The target is glutathione synthetase from the rotifer Rotaria, possibly a single domain of the enzyme. Its binding site is a largely hydrophobic surface formed by helical residues near the C-terminus, together with strand and loop residues from near the N-terminus.

Target sequence: MLGAHVMTTPWSTAPLALDSSRSSIRYVVNLAWGYHTAADRWEAWLRAWPKDAILINSPPLLLWNTRKTYLKELEKAGIPIVPTLYVEDINEKTLVDAAAHFATADLIVKPQVSASGFNMLRILVGNSDFASSPRSVSVTTALNELIRLGIAHSAAMIQPFMPNVVREGELSLLLFDGQLSHAVRKIASTDDYRVQHEHGGITTAVDQPSAEMLELAHASLAICPETPVYARIDMIRNHLTGRLSIMELELIEPDLFWKHALDGGMRFARAILQVRSQN

Starting design, a helical minibinder of 94 residues: MSSSSSNEQFLALLRVFLLIMKQILQQALKERDDDSDADDRARDRMILERLDELMEEVRRAMDNDGDISDEEIERLKAKFEEVEEEFERQIGRR

The two are predicted to dock like this:
């Protein structure tokens, strides 16, 4: 933010007025909140962004990343992703069909536009016999919870539960201008599948990411419309294939795990400075 | 969102922007020759000193194990805005 306001929220009030004397101004949206509740307005805002103004990440990257359907492009390119079904209408039939498709009753339902686990739900799809399992719920009960969360009857993703979130942990690689800065391992508590700190997850440093981690991260970035100025790449080892698989690619507002950045943020600062206006 | 986690991320980004301003001024000072305006060089050094002081305040706040009050965040934000405004005026003189 050369020129140099730090805006925490809302993104919709960020100044867009630019003139040629301010072509060096860089607008960073890493702290943007609320886009997931107004995706169409967010996307319209991005499309209206002036071409001679620098937004970080760039509008093409942010637009590409707004909907989790970018995972389809990764998969098409041969990049391992967490197995995912995309549905236009989350309902009882789509939940039952997904359980059959993945050969598991243990599912994660997510909106196609989401942030930080917001409106994500783990569902154990079962028959009417729920007395035998305290976590098993009827499809109808699961759907009622999805209605309460506001994601029923909307576009969603369905994935099998990945048990390594409580075993080996979820890996996050932080890259600036395509170069690794740092990496962390997030392990969910045994009682909560969400790895975020506010849900009891534990974050530890990964001092020397494996070749598999680095290769997957770089292959994933190669699919982006352009090299992101900042990226968090979330990976999990798929217990069925033994391969590291992309969980998420976060280019908008990721937690960047700054406590683990040994250079204090210098690589990000340099990446921001190297961005040039497109005229 | 947890106030301590959000405050930590805010402070980390504040530090990144302070680093950016510092790099720009250091490059500007490096590019000035002996004939450059002594007042410009003095202003550059004064702003660099304020950036260093504020970065140290941010470092200490981040080291405080996530116990950063909203009042302290607003204080640091206000100091950042003052330094940034002065930086913009100095860069605009070039």
């Amino acid at each position: 933010m050369l020129g140099a306001h730090v805006m925490t929220t809302p993104w919709s009030t960020a100044p867009l007025a630019l003139d040629s004397s301010r072509s060096s101004i860089r607008y960073v949206v890493n702290l943007a909140w609320g886009y997931h509740t107004a995706a169409d307005r967010w996307e319209a805002w991005l499309r209206a962004w002036p071409k001679d103004a620098i937004l970080i990440n760039s509008p093409p990257l942010l637009l590409w990343n707004t909907r989790k359907t970018y995972l389809k492009e990764l998969e098409k390119a041969g990049i391992p992703i967490v197995p995912t079904l995309y549905v236009e209408d989350i309902n009882e039939k789509t939940l039952v069909d997904a359980a059959a498709h993945f050969a598991t009753a243990d599912l994660i339902v997510k909106p196609q536009v989401s942030a930080s686990g917001f409106n994500m739900l783990r569902i154990l799809v079962g028959n009417s016999d729920f007395a035998s399992s305290p976590r098993s719920v009827s499809v109808t009960t699961a759907l009622n919870e999805l209605i309460r969360l506001g994601i029923a009857h909307s576009a969603a993703m369905i994935q099998p539960f990945m048990p390594n979130v409580v075993r080996e942990g979820e890996l996050s690689l932080l890259l600036f201008d395509g170069q690794l800065s740092h990496a962390v391992r997030k392990i969910a508590s045994t009682d909560d599948y969400r790895v975020q700190h506010e849900h009891g997850g534990i974050t530890t440093a990964v001092d020397q990411p494996s070749a598999e981690m680095l290769e997957l991260a770089h292959a994933s970035l190669a699919i982006c419309p352009e090299t992101p100025v900042y990226a968090r790449i979330d990976m999990i080892r798929n217990h069925l294939t033994g391969r590291l698989s992309i969980m998420e690619l976060e280019l908008i507002e990721p937690d960047l795990f700054w406590k683990h950045a040994l250079d204090g943020g210098m690589r990000f600062a340099r990446a921001i400075l190297q961005v040039r206006s497109q005229n | 969102m947890s106030s301590s986690s959000s405050n930590e991320q805010f402070l980390a980004l504040l530090r990144v922007f302070l680093l950016i301003m510092k790099q720009i001024l250091q490059q500007a000072l490096k590019e000035r020759d002996d004939d450059s305006d002594a007042d410009d060089r003095a202003r550059d050094r004064m702003i660099l000193e304020r950036l260093d002081e504020l970065m140290e305040e941010v470092r200490r706040a981040m080291d405080n194990d996530g116990d950063i009050s909203d009042e302290e965040i607003e204080r640091l934000k206000a100091k950042f805005e003052e330094v940034e405004e002065e930086f913009e005026r100095q860069i605009g003189r070039r």

The binder's first helix lies across target residues that include Val28, Leu31, Trp258, Met266, Phe268 and Leu273. All structures and binding outcomes here are computed by a model rather than measured. Each variant carries binder mutations and is compared with the parent sequence, the best design so far. Mutations are carried forward only where stated.

## Positions 17 and 24

The variant with leucine in place of Phe17 and serine in place of Ile24 is modelled as a weaker binder. In the parent sequence, these residues rest against target Val28 and Leu273, respectively. Lost hydrophobic bulk is a plausible cause, but the variant cannot be placed reliably enough to examine its contacts.

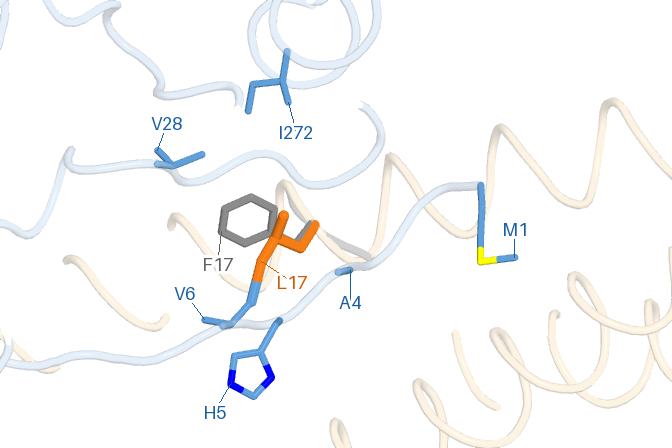
Leucine in place of Phe17 near target Val28 and Ile272, with the old side chain gray, the new one orange and target residues blue. Only one of the repeated predictions is pictured each time, with dashes for its possible hydrogen bonds; a bond that most other predictions lack is treated as absent in the text.

## Positions 23 and 24

With phenylalanine in place of Gln23 and valine in place of Ile24, predicted binding stays about level. The ring engages target Met266 and Leu273, which glutamine only grazes, while the shorter valine nearly loses Leu273. Gain and loss may cancel, although the binder also shifts.

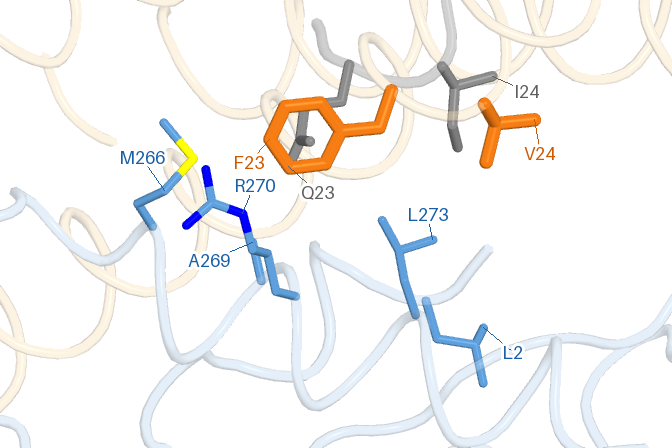
Phenylalanine in place of Gln23 and valine in place of Ile24, near target Met266 and Leu273.

## Positions 23 and 91

For leucine in place of Gln23 and glutamate in place of Ile91, computed affinity is sharply up. Leu23 turns glancing contacts with target Met266, Arg270 and Leu273 into steady packing, whereas Glu91 gains only a light touch on the target's N-terminus. The binder shifts, and its third helix gains hydrogen bonds to target His5 and the Val6 backbone. Leucine probably suits this mostly nonpolar patch better than a polar amide, but neither mutation is tested alone. Both enter the parent sequence.

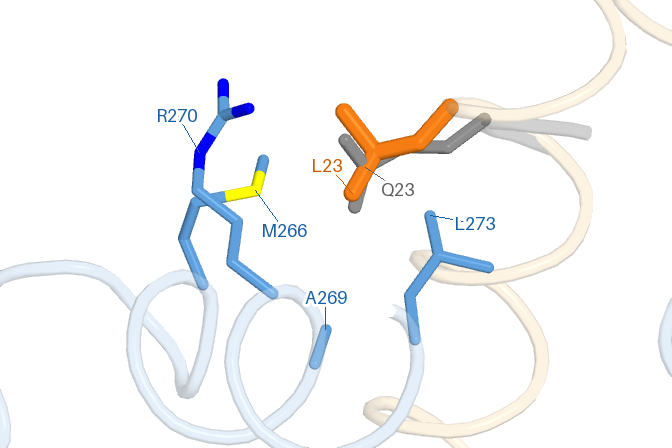
Leucine in place of Gln23, near target Met266, Arg270 and Leu273.

## Positions 12 and 13

If we introduce proline in place of Ala12 and methionine in place of Leu13, we see essentially steady predicted binding. Position 12 still meets target Trp258, and methionine keeps target Leu31 while adding Phe268. That extra packing may offset proline's usual cost to a helix.

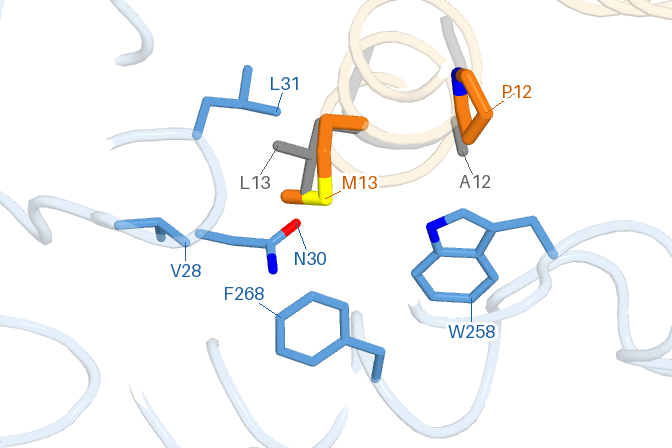
Proline in place of Ala12 and methionine in place of Leu13, near target Leu31, Trp258 and Phe268.

## Positions 24 and 87

The variant with leucine in place of Ile24 and tyrosine in place of Phe87 is modelled as a much weaker binder. Position 24 retains target Leu273, and position 87 trades a faint contact with target Ala4 for packing against Gly3. Farther away, binder Gln9 loses hydrogen bonds to target Asp255 and Trp258. The local contacts do not explain so large a decline.

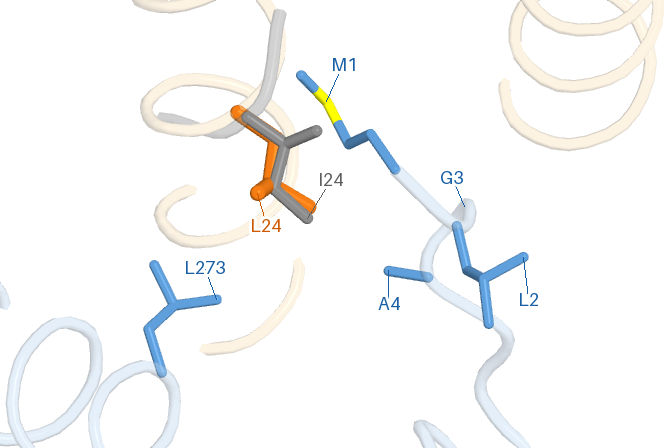
Leucine in place of Ile24, near target Leu2 and Leu273.

## Positions 6 and 8

With arginine in place of Ser6 and tyrosine in place of Glu8, predicted binding rises. Serine has no stable partner, whereas arginine reaches target Trp33, where a cation could interact favorably with the aromatic ring. Tyrosine preserves the packing against target Lys259. Their contributions cannot be separated here, and both are carried forward.

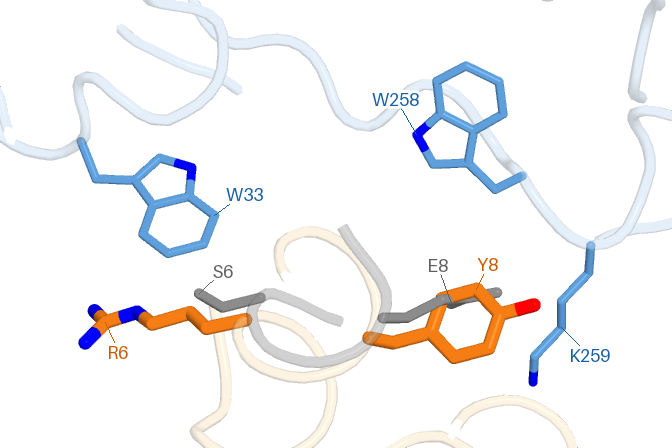
Arginine in place of Ser6 and tyrosine in place of Glu8, near target Trp33 and Lys259.

## Positions 12 and 64

For glycine in place of Ala12 and serine in place of Asn64, computed affinity is up. Position 12 largely withdraws from target Trp258, which binder Met62 now contacts, while position 64 has no lasting partner before or after. Removing a methyl group may let the second helix approach the tryptophan. Both mutations join the parent sequence.

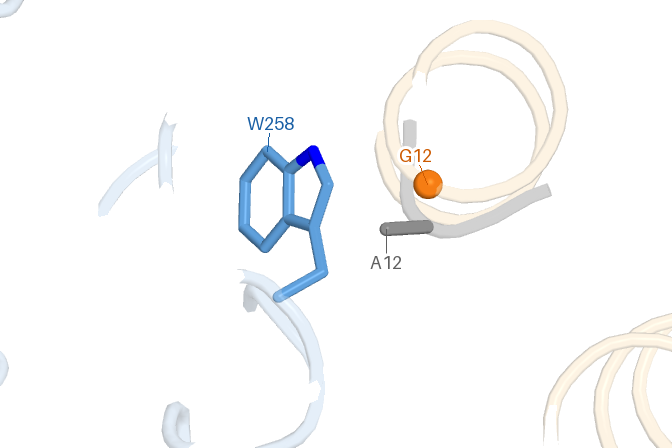
Glycine in place of Ala12, near target Trp258.

## Positions 80 and 84

If we introduce tyrosine in place of both Phe80 and Glu84, we see little change in predicted binding. Neither original residue holds a steady target contact, and of the replacements only Tyr80 brushes the target, at Val6. The rings seem too peripheral to add much.

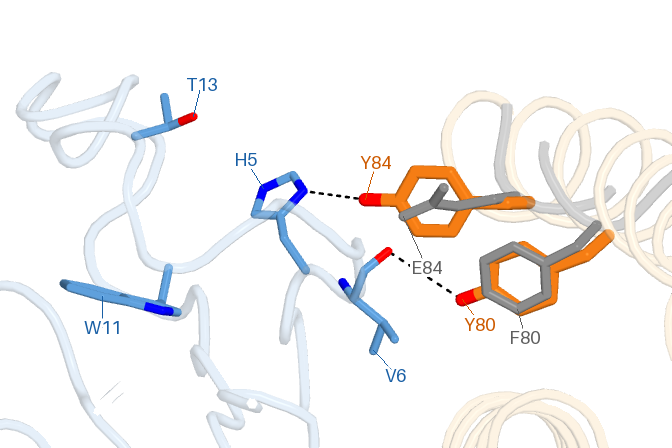
Tyrosine in place of Phe80 and Glu84, near target His5, Val6 and Trp11.

## Positions 19 and 84

The variant with proline in place of Leu19 and aspartate in place of Glu84 is modelled as a far weaker binder. Position 19 still meets target Gly265 and Met266, and position 84 remains unengaged. However, the binder shifts, and its Arg6 loses target Trp33. Proline lacks a backbone amide hydrogen and may distort the middle of this helix, although it appears tolerated earlier, at position 12.

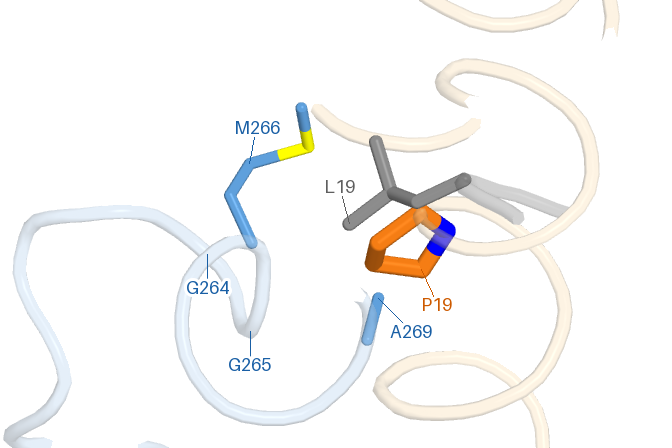
Proline in place of Leu19, near target Gly265 and Met266.

## Positions 38 and 80

With glycine in place of Ala38 and tyrosine in place of Phe80, predicted binding holds roughly level. The binder shifts, but neither position steadily contacts the target before or after, which probably explains the indifference.

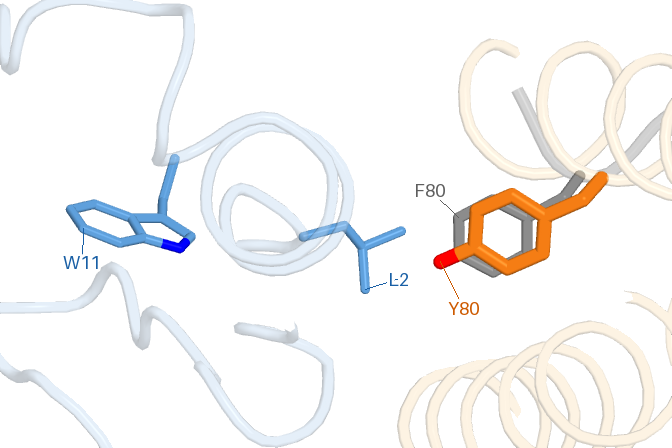
Tyrosine in place of Phe80, near target Leu2 and Trp11.

## Positions 6 and 19

For alanine in place of Arg6 and lysine in place of Leu19, computed affinity is down. Alanine gives up arginine's contacts with target Met1 and Trp33. Lysine exchanges target Gly265 for Gly264 and keeps Met266, bringing a charge beside that nonpolar side chain. Either change could be responsible.

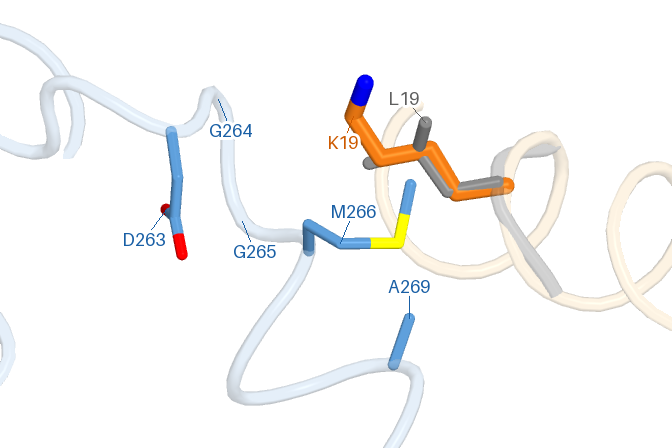
Lysine in place of Leu19, near target Gly264 and Met266.

## Positions 13 and 16

If we introduce phenylalanine in place of Leu13 and threonine in place of Val16, we see looser predicted binding. Phenylalanine loses target Leu31 but adds Asn30, Leu256 and Phe268. Threonine keeps target Phe268 and Ala269 but loses Trp258 and Gly265. Its hydroxyl may be costly to bury at the hydrophobic center of the site, though the larger ring could also contribute.

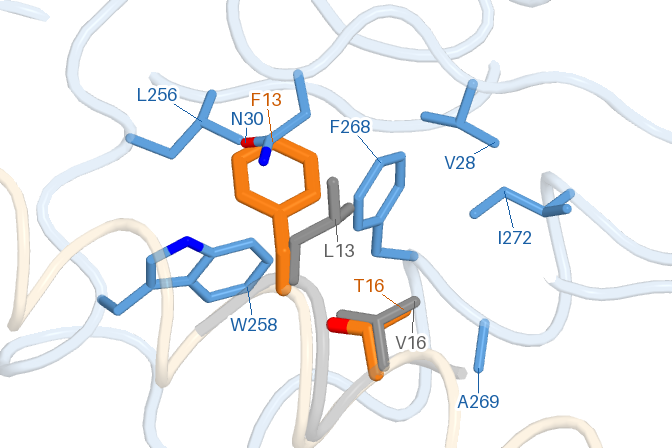
Phenylalanine in place of Leu13 and threonine in place of Val16, near target Val28, Trp258 and Phe268.

## Positions 8 and 12

The variant with glutamate in place of Tyr8 and tryptophan in place of Gly12 is modelled as a weaker binder. A salt bridge replaces tyrosine's packing against target Lys259, and tryptophan lies against target Trp258 and Gly264, where glycine offers little. The binder shifts and its Met62 loses Trp258, suggesting crowding. That contact also vanishes without evident penalty in the double-tyrosine variant, so its loss is probably not the whole explanation.

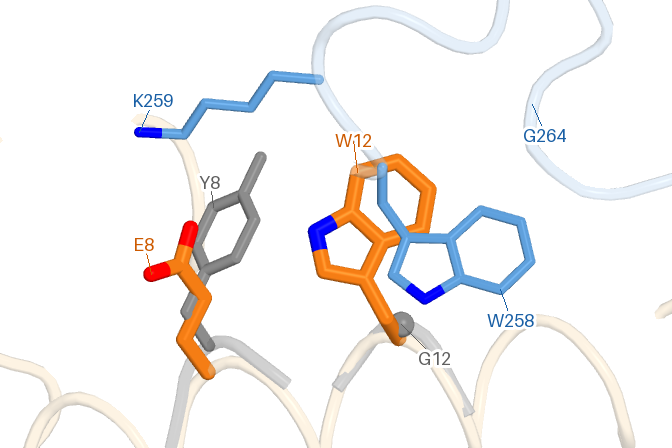
Glutamate in place of Tyr8 and tryptophan in place of Gly12, near target Trp258 and Lys259.

## Positions 6 and 17

With lysine in place of Arg6 and tryptophan in place of Phe17, predicted binding stays about level. Lysine keeps a cation at target Trp33 but loses target Met1. Tryptophan retains target Val28 and extends to Val6, Arg26 and Ile272, so a larger ring apparently fits, without net benefit in this pairing.

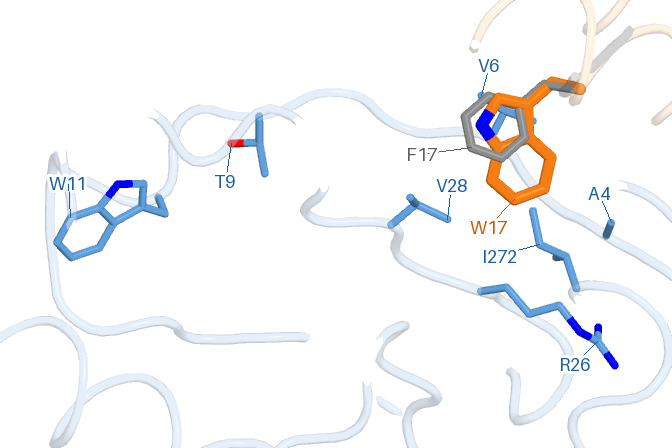
Tryptophan in place of Phe17, near target Val6, Arg26, Val28 and Ile272.

## Positions 24 and 94

For arginine in place of Ile24 and lysine in place of Arg94, computed affinity is essentially flat. Arg24 keeps target Leu273 and adds packing and a backbone hydrogen bond at target Leu2. Its aliphatic stem may stand in for isoleucine. Position 94 remains without a stable partner.

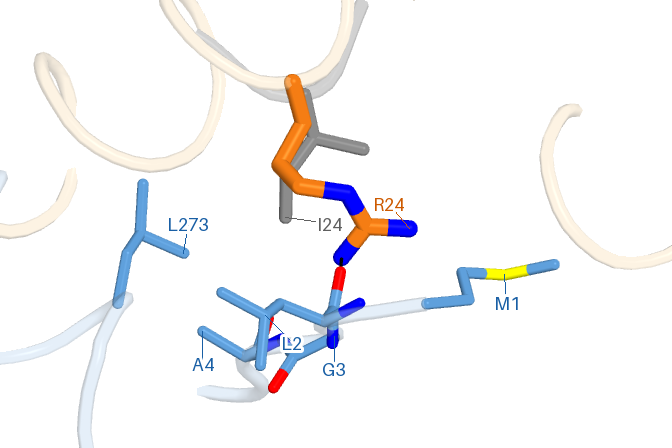
Arginine in place of Ile24, near target Leu2 and Leu273.

## Positions 15 and 80

If we introduce glutamine in place of Arg15 and leucine in place of Phe80, we see looser predicted binding. Glutamine preserves the hydrogen bond to the backbone of target Gly264 but loses arginine's packing there, while Leu80 newly meets target Val6. Arginine's length or charge may matter, as may phenylalanine's role within the binder.

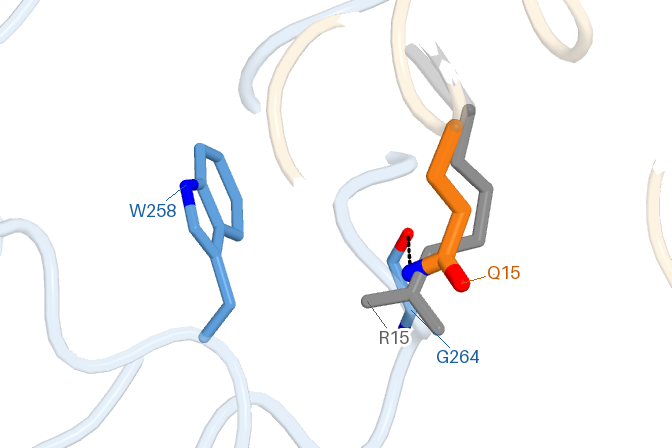
Glutamine in place of Arg15, near target Trp258 and Gly264.

## Positions 20 and 94

The variant with leucine in place of Ile20 and glutamine in place of Arg94 is modelled as a comparable binder. As the binder shifts, leucine loses target Ala269 but keeps Ile272 and Leu273, suggesting that either isomer can cover this patch. Position 94 again makes no steady contact.

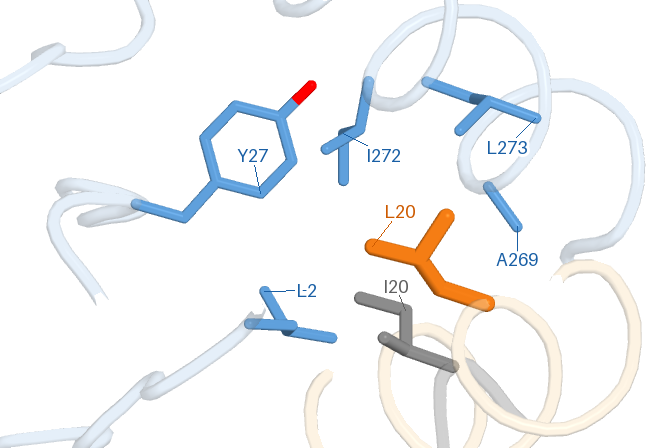
Leucine in place of Ile20, near target Ala269, Ile272 and Leu273.

## The resulting design

The best design arises from the variant at positions 12 and 64, and is predicted to bind far better than the starting design. Its new residues are Arg6, Tyr8, Gly12, Leu23, Ser64 and Glu91.

Final sequence: MSSSSRNYQFLGLLRVFLLIMKLILQQALKERDDDSDADDRARDRMILERLDELMEEVRRAMDSDGDISDEEIERLKAKFEEVEEEFERQEGRR

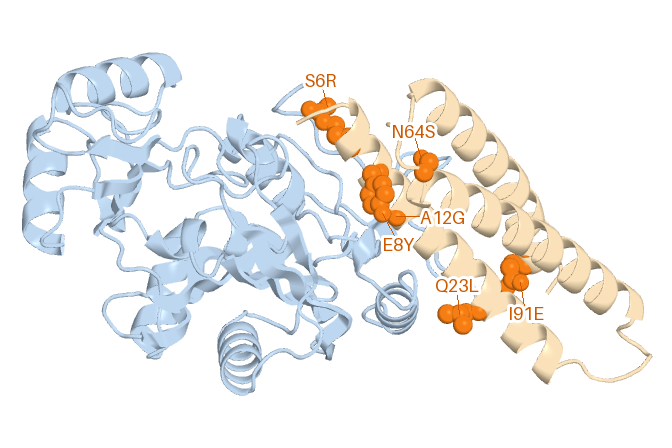
The whole final complex, with the target pale blue, the binder pale orange and side chains that differ from the start as orange spheres.

The confidently predicted interface favors one helix with a continuous hydrophobic face. Binder Phe10, Leu13 and Phe17 cover target Val28 and Leu31, and binder Val16 meets target Trp258 and Phe268. Binder Leu19, Ile20, Leu23 and Ile24 follow the target from Gly265 to Leu273. Tryptophan at 17, leucine at 20 and arginine at 24 appear tolerated.

Around this face, the predictions favor a long cation at position 6 for target Trp33, tyrosine at 8 for target Lys259, a small residue at 12 beside target Trp258, and arginine at 15 for target Gly264. They disfavor proline or lysine at 19, a polar residue at 16, great bulk at 12, and shrinking 17 and 24 together. Leucine at 24 combined with tyrosine at 87 also fares poorly, for unclear reasons. Because the mutations come in pairs, each single-position preference remains an inference.